# Mutating a minibinder against a DUF2203 family protein

The target is a DUF2203 family protein from Planctomycetota.

Target sequence: MKKQRKEPEAEAVVTLKMWTYDGVRKAVPYFRSLVQSLREGWLEMRQSQEQLKRLESRHGRADRDSLIAVEEAKRELTRAEAKLEEIIQEMLGLSAYCVDPRAGLTVVPFLRGKDLAWFVFDLFDENGIVGWRLYSDPIETRRPLAELEQAEPVTPAGA

Starting binder sequence: MKDELTFSKSDLKKYAKENKKEIRKQFKKFFGDEDDDEDSFVFRKFVENFYSPEFAEEQFKKLQ

Modelled complex:
């Protein structure tokens, strides 16, 4: 499959797209589906890695069946990696970063005044977005979403 | 200010080299001491997707 983007190779640029509070709230079902797919993709890839390691660690395997099993495990690992790559590229395109894949914690950026900030998505919370933090906050910080309502103006043009 | 911030992938690679101990520490926290190969698929994807918020914060400070 050929690369579909033509401009990324010029600078190899990474773009951080800013969200709005309203936008992120509407996107919760999409984030939930995508982060779940990411977690499943990680698990599948790890399982494929472990299977290949087990088959390659066997000593004295000289028969054809053992070699075929190793080759099939390599193809399965390649397939799992390609699937995971697609999911990760979709998340990067949304500027969504899963910072704890086991817990499904994901952050997406927004601007609060002049400061970079992050909405925090939690796969296991029924509301999805559990809070926000400033870029300078400790990573475990979960500020109440209510602070974003009428609390501080967004200044994209004045920044 | 527009709704986008941009930075180079070469700067991400440089960040990963400069912060290798911290990145490896976090990698071990989530995946154990499974494979220390920095060129492995798992490690590269960890850097690109799971550790990028800290990189983005560092780049944001440079833009200020």
């Amino acid at each position: 499959m050929k690369k579909q983007r033509k401009e990324p190779e010029a600078e190899a640029v990474v773009t951080l797209k800013m969200w709005t509070y309203d936008g992120v709230r509407k996107a919760v079902p999409y984030f939930r589906s995508l982060v779940q797919s990411l977690r499943e993709g990680w698990l599948e890839m790890r399982q494929s890695q472990e299977q290949l390691k087990r088959l390659e660690s066997r000593h004295g395997r000289a028969d054809r069946d053992s070699l075929i099993a190793v080759e099939e495990a390599k193809r399965e690992l390649t397939r799992a990696e390609a699937k995971l790559e697609e999911i990760i590229q979709e998340m990067l395109g949304l500027s969504a970063y899963c910072v704890d894949p086991r817990a499904g914690l994901t952050v997406v950026p927004f601007l609060r005044g002049k400061d970079l900030a992050w909405f925090v998505f939690d796969l296991f919370d029924e509301n999805g977005i559990v809070g926000w933090r400033l870029y300078s906050d400790p990573i475990e910080t979960r500020r109440p979403l209510a602070e974003l309502e009428q609390a501080e103006p967004v200044t994209p043009a004045g920044a | 200010m527009k709704d986008e911030l941009t930075f180079s992938k070469s700067d991400l690679k440089k960040y990963a080299k400069e912060n290798k101990k911290e990145i490896r520490k976090q990698f071990k926290k989530f995946f154990g001491d499974e494979d220390d190969d920095e060129d492995s698929f798992v490690f590269r994807k960890f850097v690109e997707n799971f550790y990028s918020p800290e990189f983005a914060e560092e780049q944001f400070k440079k833009l200020q």

Every structure and binding outcome described here comes from computational prediction, not from measurement.

## Round 1: Phe7Ser and Glu34Ile

What happens when Phe7 in the binder's strand becomes serine and Glu34 in a loop becomes isoleucine? Predicted binding is much weaker. In the starting design, Phe7 makes a backbone hydrogen bond with target Val14 and rests against Leu16, while Glu34 forms a salt bridge with target Lys53. The variant cannot be placed reliably on the target, so lost packing and charge pairing are only possible causes. The starting sequence remains the working design.

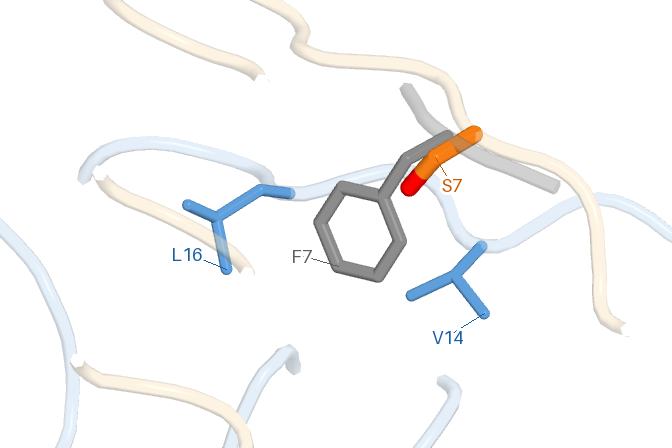
Phe7Ser beside target Val14 and Leu16, with the old side chain gray, the new one orange and target residues blue. These views use one predicted model apiece and draw its polar contacts as dashes; only those that persist from model to model count as bonds in the text.

## Round 2: Ser40Asp and Asn49Gln

How does the binder fare with Ser40Asp in a loop and Asn49Gln in its second helix? Predicted binding becomes much stronger. Asn49 lay against target Ile88, whereas glutamine, one carbon longer, meets Tyr97 on a target strand. Asp40 grazes target Gln49, where serine had no lasting contact. The longer amide may fit this surface better, though the two effects cannot be separated. Both mutations enter the working design.

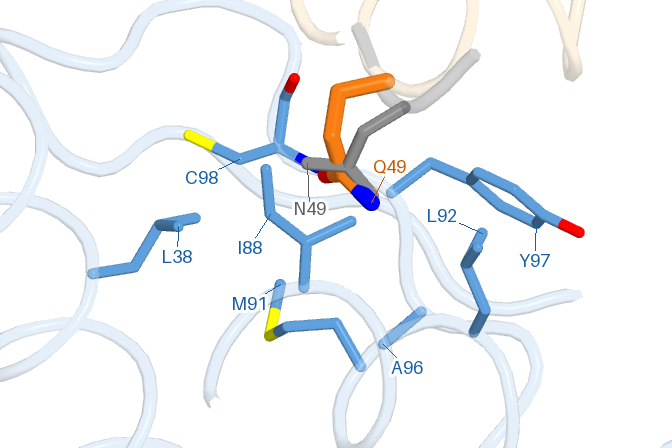
Asn49Gln among target Ile88, Leu92, Tyr97 and Cys98.

## Round 3: Phe7Tyr, Asp40Glu and Glu57Gln

What comes of three conservative swaps, Phe7Tyr, Asp40Glu and, in the second helix, Glu57Gln? They give weaker predicted binding and are dropped. Gln57 keeps the hydrogen bond to target Trp118 but, being neutral, loses the salt bridge to Arg133. Tyr7 loses contact with target Leu16, and Glu40 finds no steady partner. Any of these could contribute.

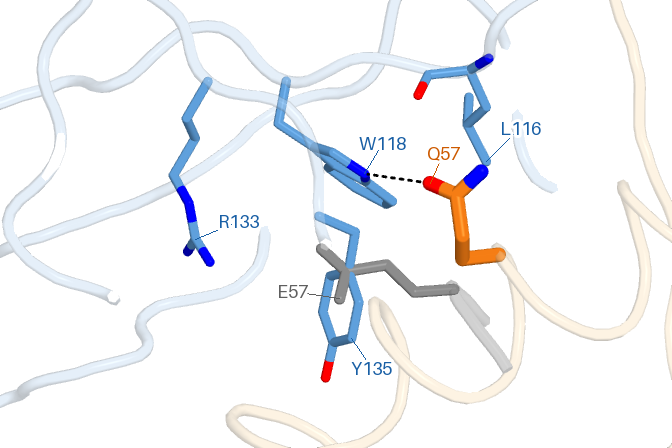
Glu57Gln with target Leu116, Trp118, Arg133 and Tyr135.

## Round 4: Lys9Arg and Phe60Leu

What if the first helix takes Lys9Arg and the second takes Phe60Leu? Predicted binding is weaker, so the working design stays. Arg9 trades a salt bridge with target Glu9 for hydrogen bonds to the target backbone. Phe60 covered target Asp115, Leu116 and Tyr135, while leucine reaches only Leu116, suggesting that this patch suits a broad ring.

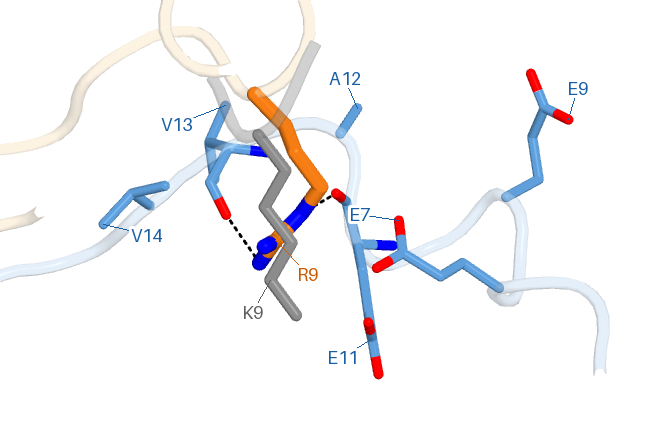
Lys9Arg near target Glu9, Glu11, Ala12, Val13 and Val14.

## Round 5: Leu5Glu and Phe7Tyr

How does the binder's strand respond to Leu5Glu with Phe7Tyr? The pair makes predicted binding much weaker and is discarded. Leu5 and Phe7 normally pair their backbones with target Leu16 and Val14 and pack against those same residues. The variant has no dependable bound arrangement to inspect, but a charge beside that hydrophobic strand is plausibly costly.

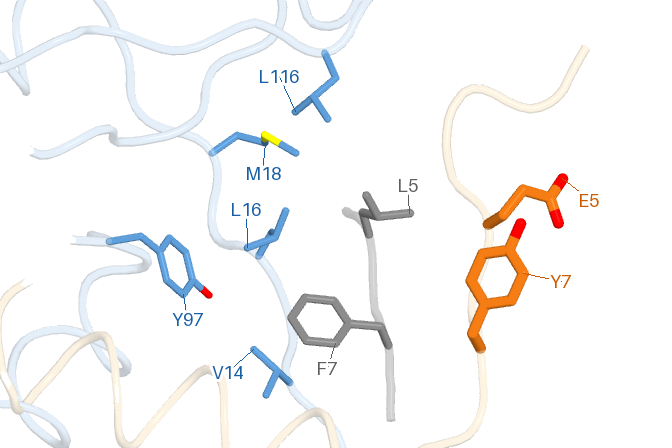
Phe7Tyr and Leu5Glu laid onto the earlier design's pose, near target Val14, Leu16 and Met18.

## Round 6: Phe30Trp, Phe50Tyr and Glu57Arg

What follows from Phe30Trp in the first helix, with Phe50Tyr and Glu57Arg in the second? Much weaker predicted binding follows, and none is kept. Trp30 holds its old contacts and adds others. Phe50, however, touched target Trp42, Val99, Asp100 and Pro101, and tyrosine retains only Val99. Reversing the charge at binder position 57 removes the links to target Trp118 and Arg133. These losses may outweigh the gains.

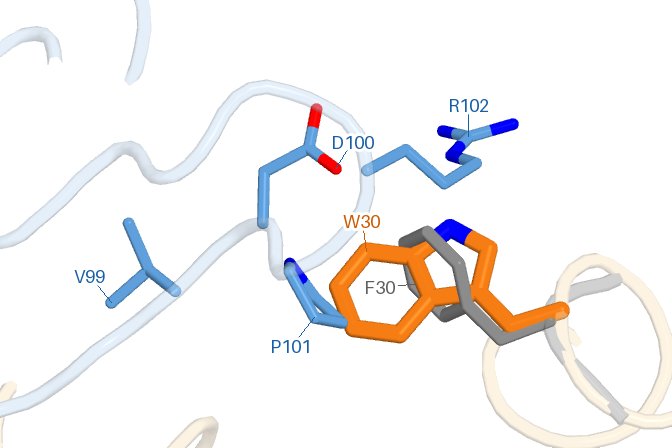
Phe30Trp beside target Val99, Asp100, Pro101 and Arg102.

## Round 7: Lys45Tyr, Glu48Gln and Ser52Ala

What do Lys45Tyr, Glu48Gln and Ser52Ala do along the second helix? Together they make predicted binding stronger. Lys45 formed a salt bridge with target Glu85 and leaned on Ile88. Tyrosine gives up the bridge, packs against target Trp42, Ile88 and Pro101, and hydrogen-bonds to the backbone of Cys98. A ring tipped with a hydroxyl seems well matched to a hydrophobic patch with exposed backbone.

Gln48 only skims the target, and Ala52 meets target Tyr97 as serine did. Tyr45 shows the clearest change in contacts, but it is not tested alone. All three join the working design.

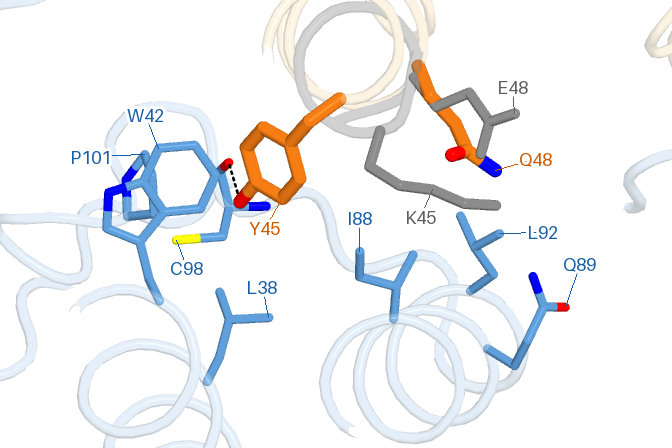
Lys45Tyr and Glu48Gln with target Trp42, Ile88, Leu92, Cys98 and Pro101.

## Round 8: Lys2Ile, Phe31Tyr and Pro53Val

How about Lys2Ile near the binder's N-terminus, Phe31Tyr in the first helix and Pro53Val in the second? This variant's predicted binding is weaker, and it is set aside. Position 2 hardly engages the target either way. Tyr31 keeps target Trp42 but loses Pro101 and Arg102, while Val53 keeps target Tyr97 and Trp118 but loses Tyr135. Proline's compact ring may nestle better among those three aromatics.

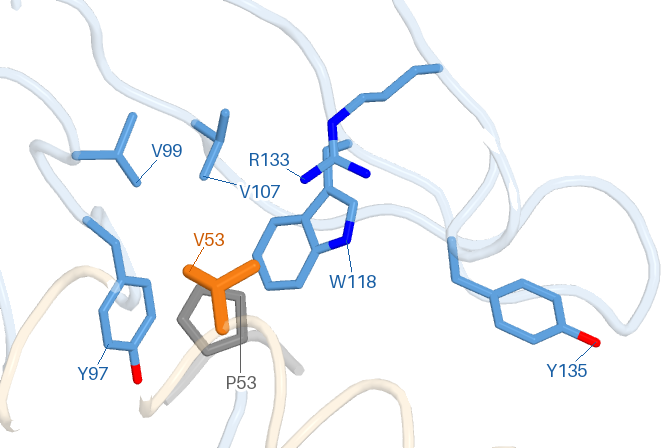
Pro53Val among target Tyr97, Val107, Trp118 and Tyr135.

## Round 9: Phe31Tyr, Val42Phe and Glu57Pro

What if Phe31Tyr comes with Val42Phe and Glu57Pro in the second helix? Predicted binding is much weaker, leaving the working design unchanged. The binder shifts on the target: Val42 sat against target Trp42 and Arg46, but the bulkier phenylalanine lies against Glu81, Leu84, Glu85 and Ile88. Pro57 loses glutamate's hydrogen bonds and may also strain the helix.

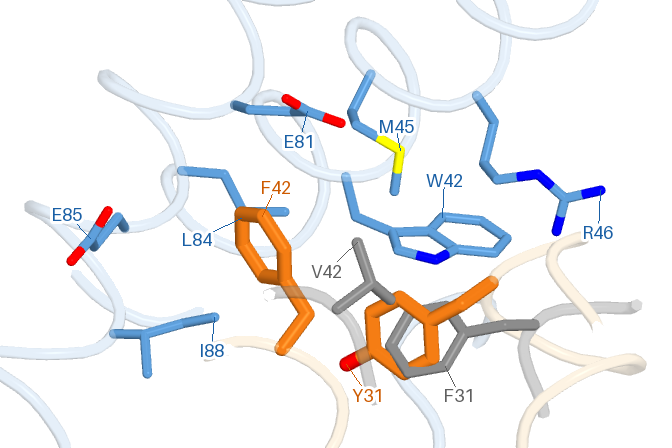
Val42Phe and Phe31Tyr, with the old binder laid onto the new pose, near target Trp42, Arg46, Leu84 and Ile88.

## Round 10: Thr6Ile, Phe31Tyr and Pro53Val

How do Phe31Tyr and Pro53Val behave alongside Thr6Ile in the strand? The result is much weaker predicted binding, so nothing carries forward. Ile6 keeps target Val13 and adds Thr15, but positions 31 and 53 shed the same contacts as in round 8, and binder Glu57 lets go of target Trp118. That extra loss might explain the larger drop.

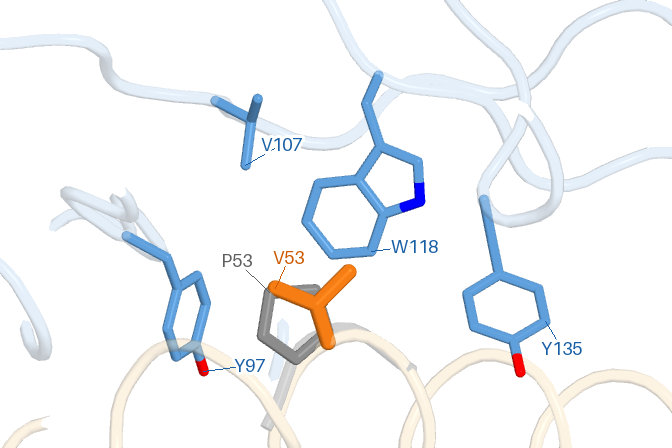
Pro53Val beside target Tyr97, Val107, Trp118 and Tyr135.

## Round 11: Ser10Arg, Glu57Asp and Phe60Leu

What is the effect of Ser10Arg in the first helix, plus Glu57Asp and Phe60Leu? Predicted binding comes out much weaker, and all three are dropped. Glu57 touched target Leu116 and hydrogen-bonded to Trp118 and the backbone of Tyr135. Aspartate has the same charge but merely brushes Leu116, which suggests that reach matters. Leu60 keeps target Leu116 while losing Leu111, Lys114 and Asp115, and Arg10 adds only a glancing contact.

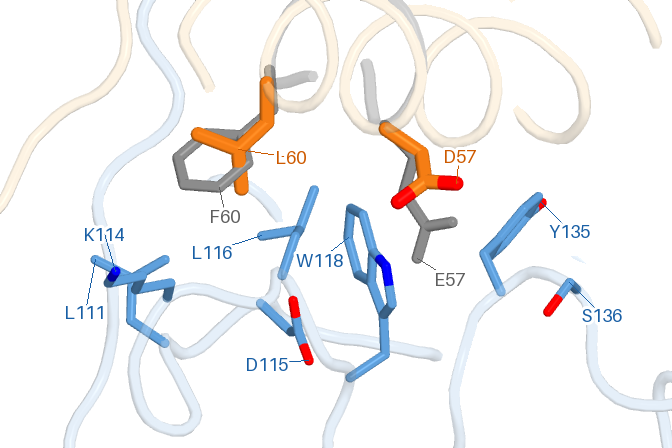
Phe60Leu and Glu57Asp with target Leu111, Asp115, Leu116, Trp118 and Tyr135.

## Round 12: Leu5Glu and Phe7Thr

What does a more polar strand, with Leu5Glu and Phe7Thr, bring? It brings much weaker predicted binding and is not adopted. Thr7 still touches target Val14, but binder positions 3, 5 and 7 lose their backbone hydrogen bonds to target Met18, Leu16 and Val14. The hydrophobic side chains probably help hold the two backbones together.

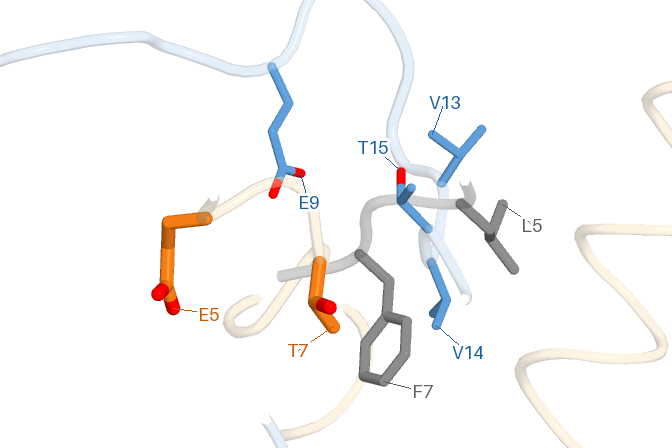
Leu5Glu and Phe7Thr, with the old binder laid onto the new pose, beside target Glu9, Val13, Val14 and Thr15.

## Round 13: Phe7Tyr, Phe41Tyr and Glu57Arg

Where do Phe7Tyr, Glu57Arg and the second-helix mutation Phe41Tyr lead? Predicted binding is much weaker than for the working design, which stays. Both tyrosines preserve their contacts, with Tyr41 still against target Met45, Glu81 and Leu84. Arg57 loses the hydrogen bonds to target Trp118 and Tyr135, making it the likeliest cause, though not an isolated one.

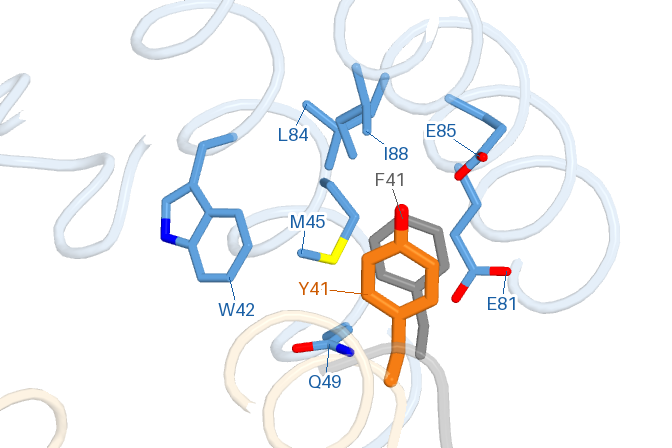
Phe41Tyr near target Met45, Glu81 and Leu84.

## Round 14: Phe31Tyr and Glu57Pro

What happens with just Phe31Tyr and Glu57Pro? The pair gives much weaker predicted binding and is left out. Tyr31 gains a hydrogen bond to the backbone of target Val99 but loses Pro101 and Arg102. Pro57 touches target Leu116 and Tyr135 without hydrogen bonding. A large drop like that in round 9 therefore does not require Val42Phe.

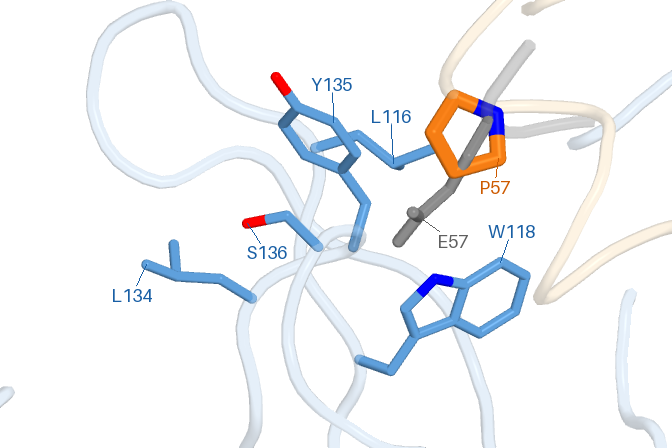
Glu57Pro with target Leu116, Trp118 and Tyr135.

## Round 15: Lys2Leu and Gln49Met

How do two hydrophobic replacements, Lys2Leu and Gln49Met, turn out? Predicted binding is weaker, and neither is retained. Leu2 stays at the fringe of the interface. Met49 spreads across target Ile88, Met91, Leu92, Tyr97 and Cys98, but lacks glutamine's hydrogen bond to the Cys98 backbone. Extra packing may not repay the loss of a well-placed polar contact.

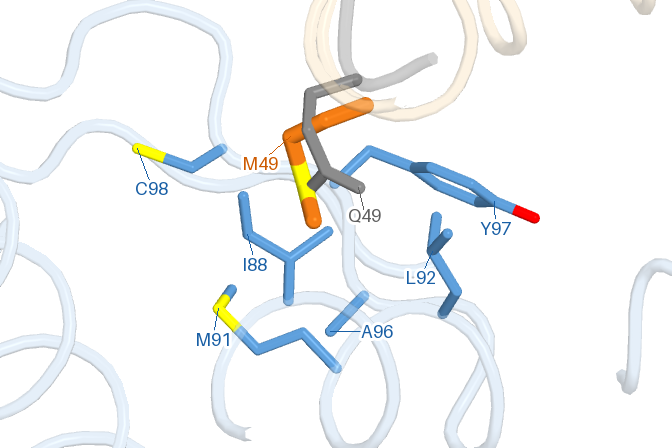
Gln49Met among target Ile88, Met91, Leu92, Tyr97 and Cys98.

## Round 16: Glu4Asp, Phe30Leu and Tyr45Ala

What if three side chains shrink, through Glu4Asp in the strand, Phe30Leu and Tyr45Ala? Predicted binding ends up much weaker, so the working design stands. Asp4 gains contacts, but Leu30 loses target Asp100 and Ile139. Ala45 retains only target Trp42, giving up Ile88, Pro101 and the hydrogen bond to Cys98. This fits the idea that the middle of the interface needs large rings.

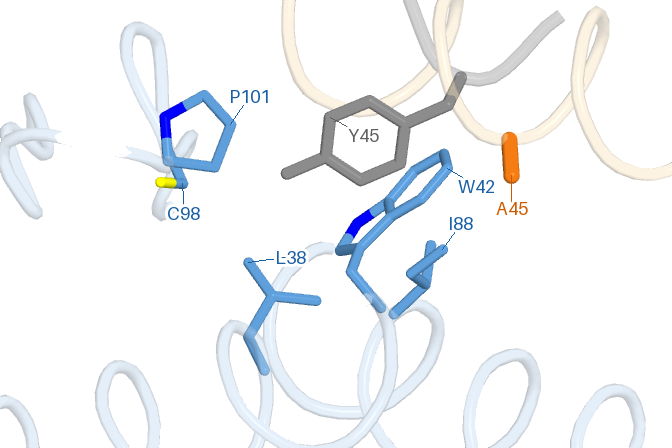
Tyr45Ala beside target Trp42, Ile88, Cys98 and Pro101.

## Round 17: Ser10Asn and Glu57Tyr

What do Ser10Asn and Glu57Tyr change? They make predicted binding much weaker and are not kept. Position 10 has no stable target contact before or after. Tyr57 lies against target Leu116 and Tyr135 but loses Trp118 and both of glutamate's hydrogen bonds, so bulk appears to be no substitute for them.

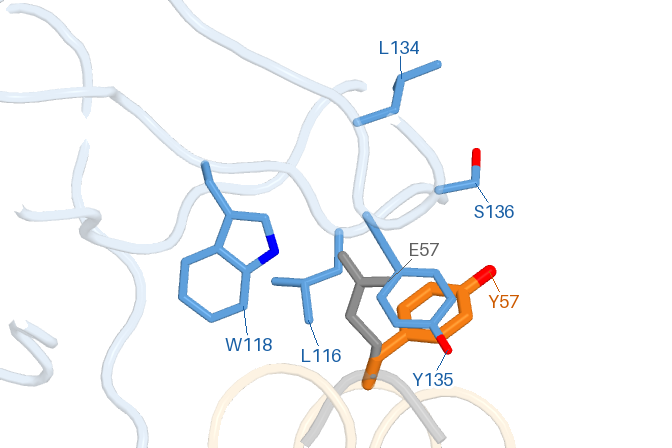
Glu57Tyr near target Leu116, Trp118 and Tyr135.

## The final design

The best design is the one from round 7, carrying Ser40Asp, Lys45Tyr, Glu48Gln, Asn49Gln and Ser52Ala. Its predicted binding is much stronger than that of the starting binder, and its interface is modelled with confidence.

Final binder sequence: MKDELTFSKSDLKKYAKENKKEIRKQFKKFFGDEDDDEDDFVFRYFVQQFYAPEFAEEQFKKLQ

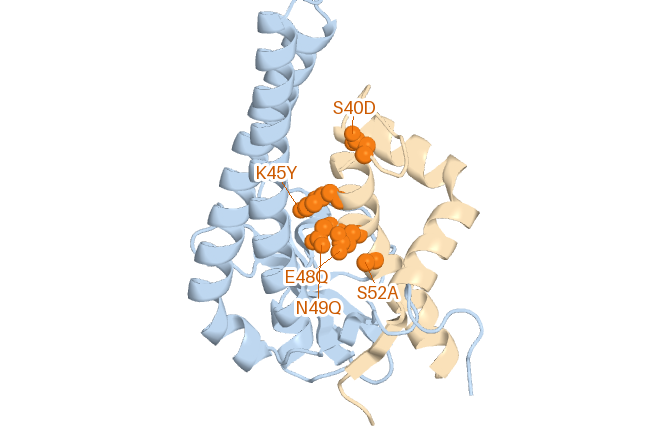
The final complex, with the target pale blue, the binder pale orange and side chains that differ from the start as orange spheres.

## What this target wants from a binder

Because mutations always come in groups, preferences at single positions are inferences. Along target Val14 to Met18, the predictions favor a paired binder strand with hydrophobic Leu5 and Phe7. Every variant with a charge at position 5 or a hydroxyl at position 7 has weaker predicted binding.

Around target Trp42, Ile88 and Tyr97 to Arg102, they favor aromatic packing combined with hydrogen bonds. Binder Tyr45 and Gln49 both reach the backbone of target Cys98, with Phe30, Phe31 and Phe50 best left as they are.

At target Leu116, Trp118 and Tyr135, they favor the binder's compact Pro53, broad Phe60 and Glu57, whose length and charge both seem to count. Variants with glutamine, aspartate, arginine, proline or tyrosine at position 57 all fall behind. Overall, the predictions argue against shrinking the interface rings, adding hydroxyls to its phenylalanines, or trading the hydrogen bonds at positions 49 and 57 for bulk.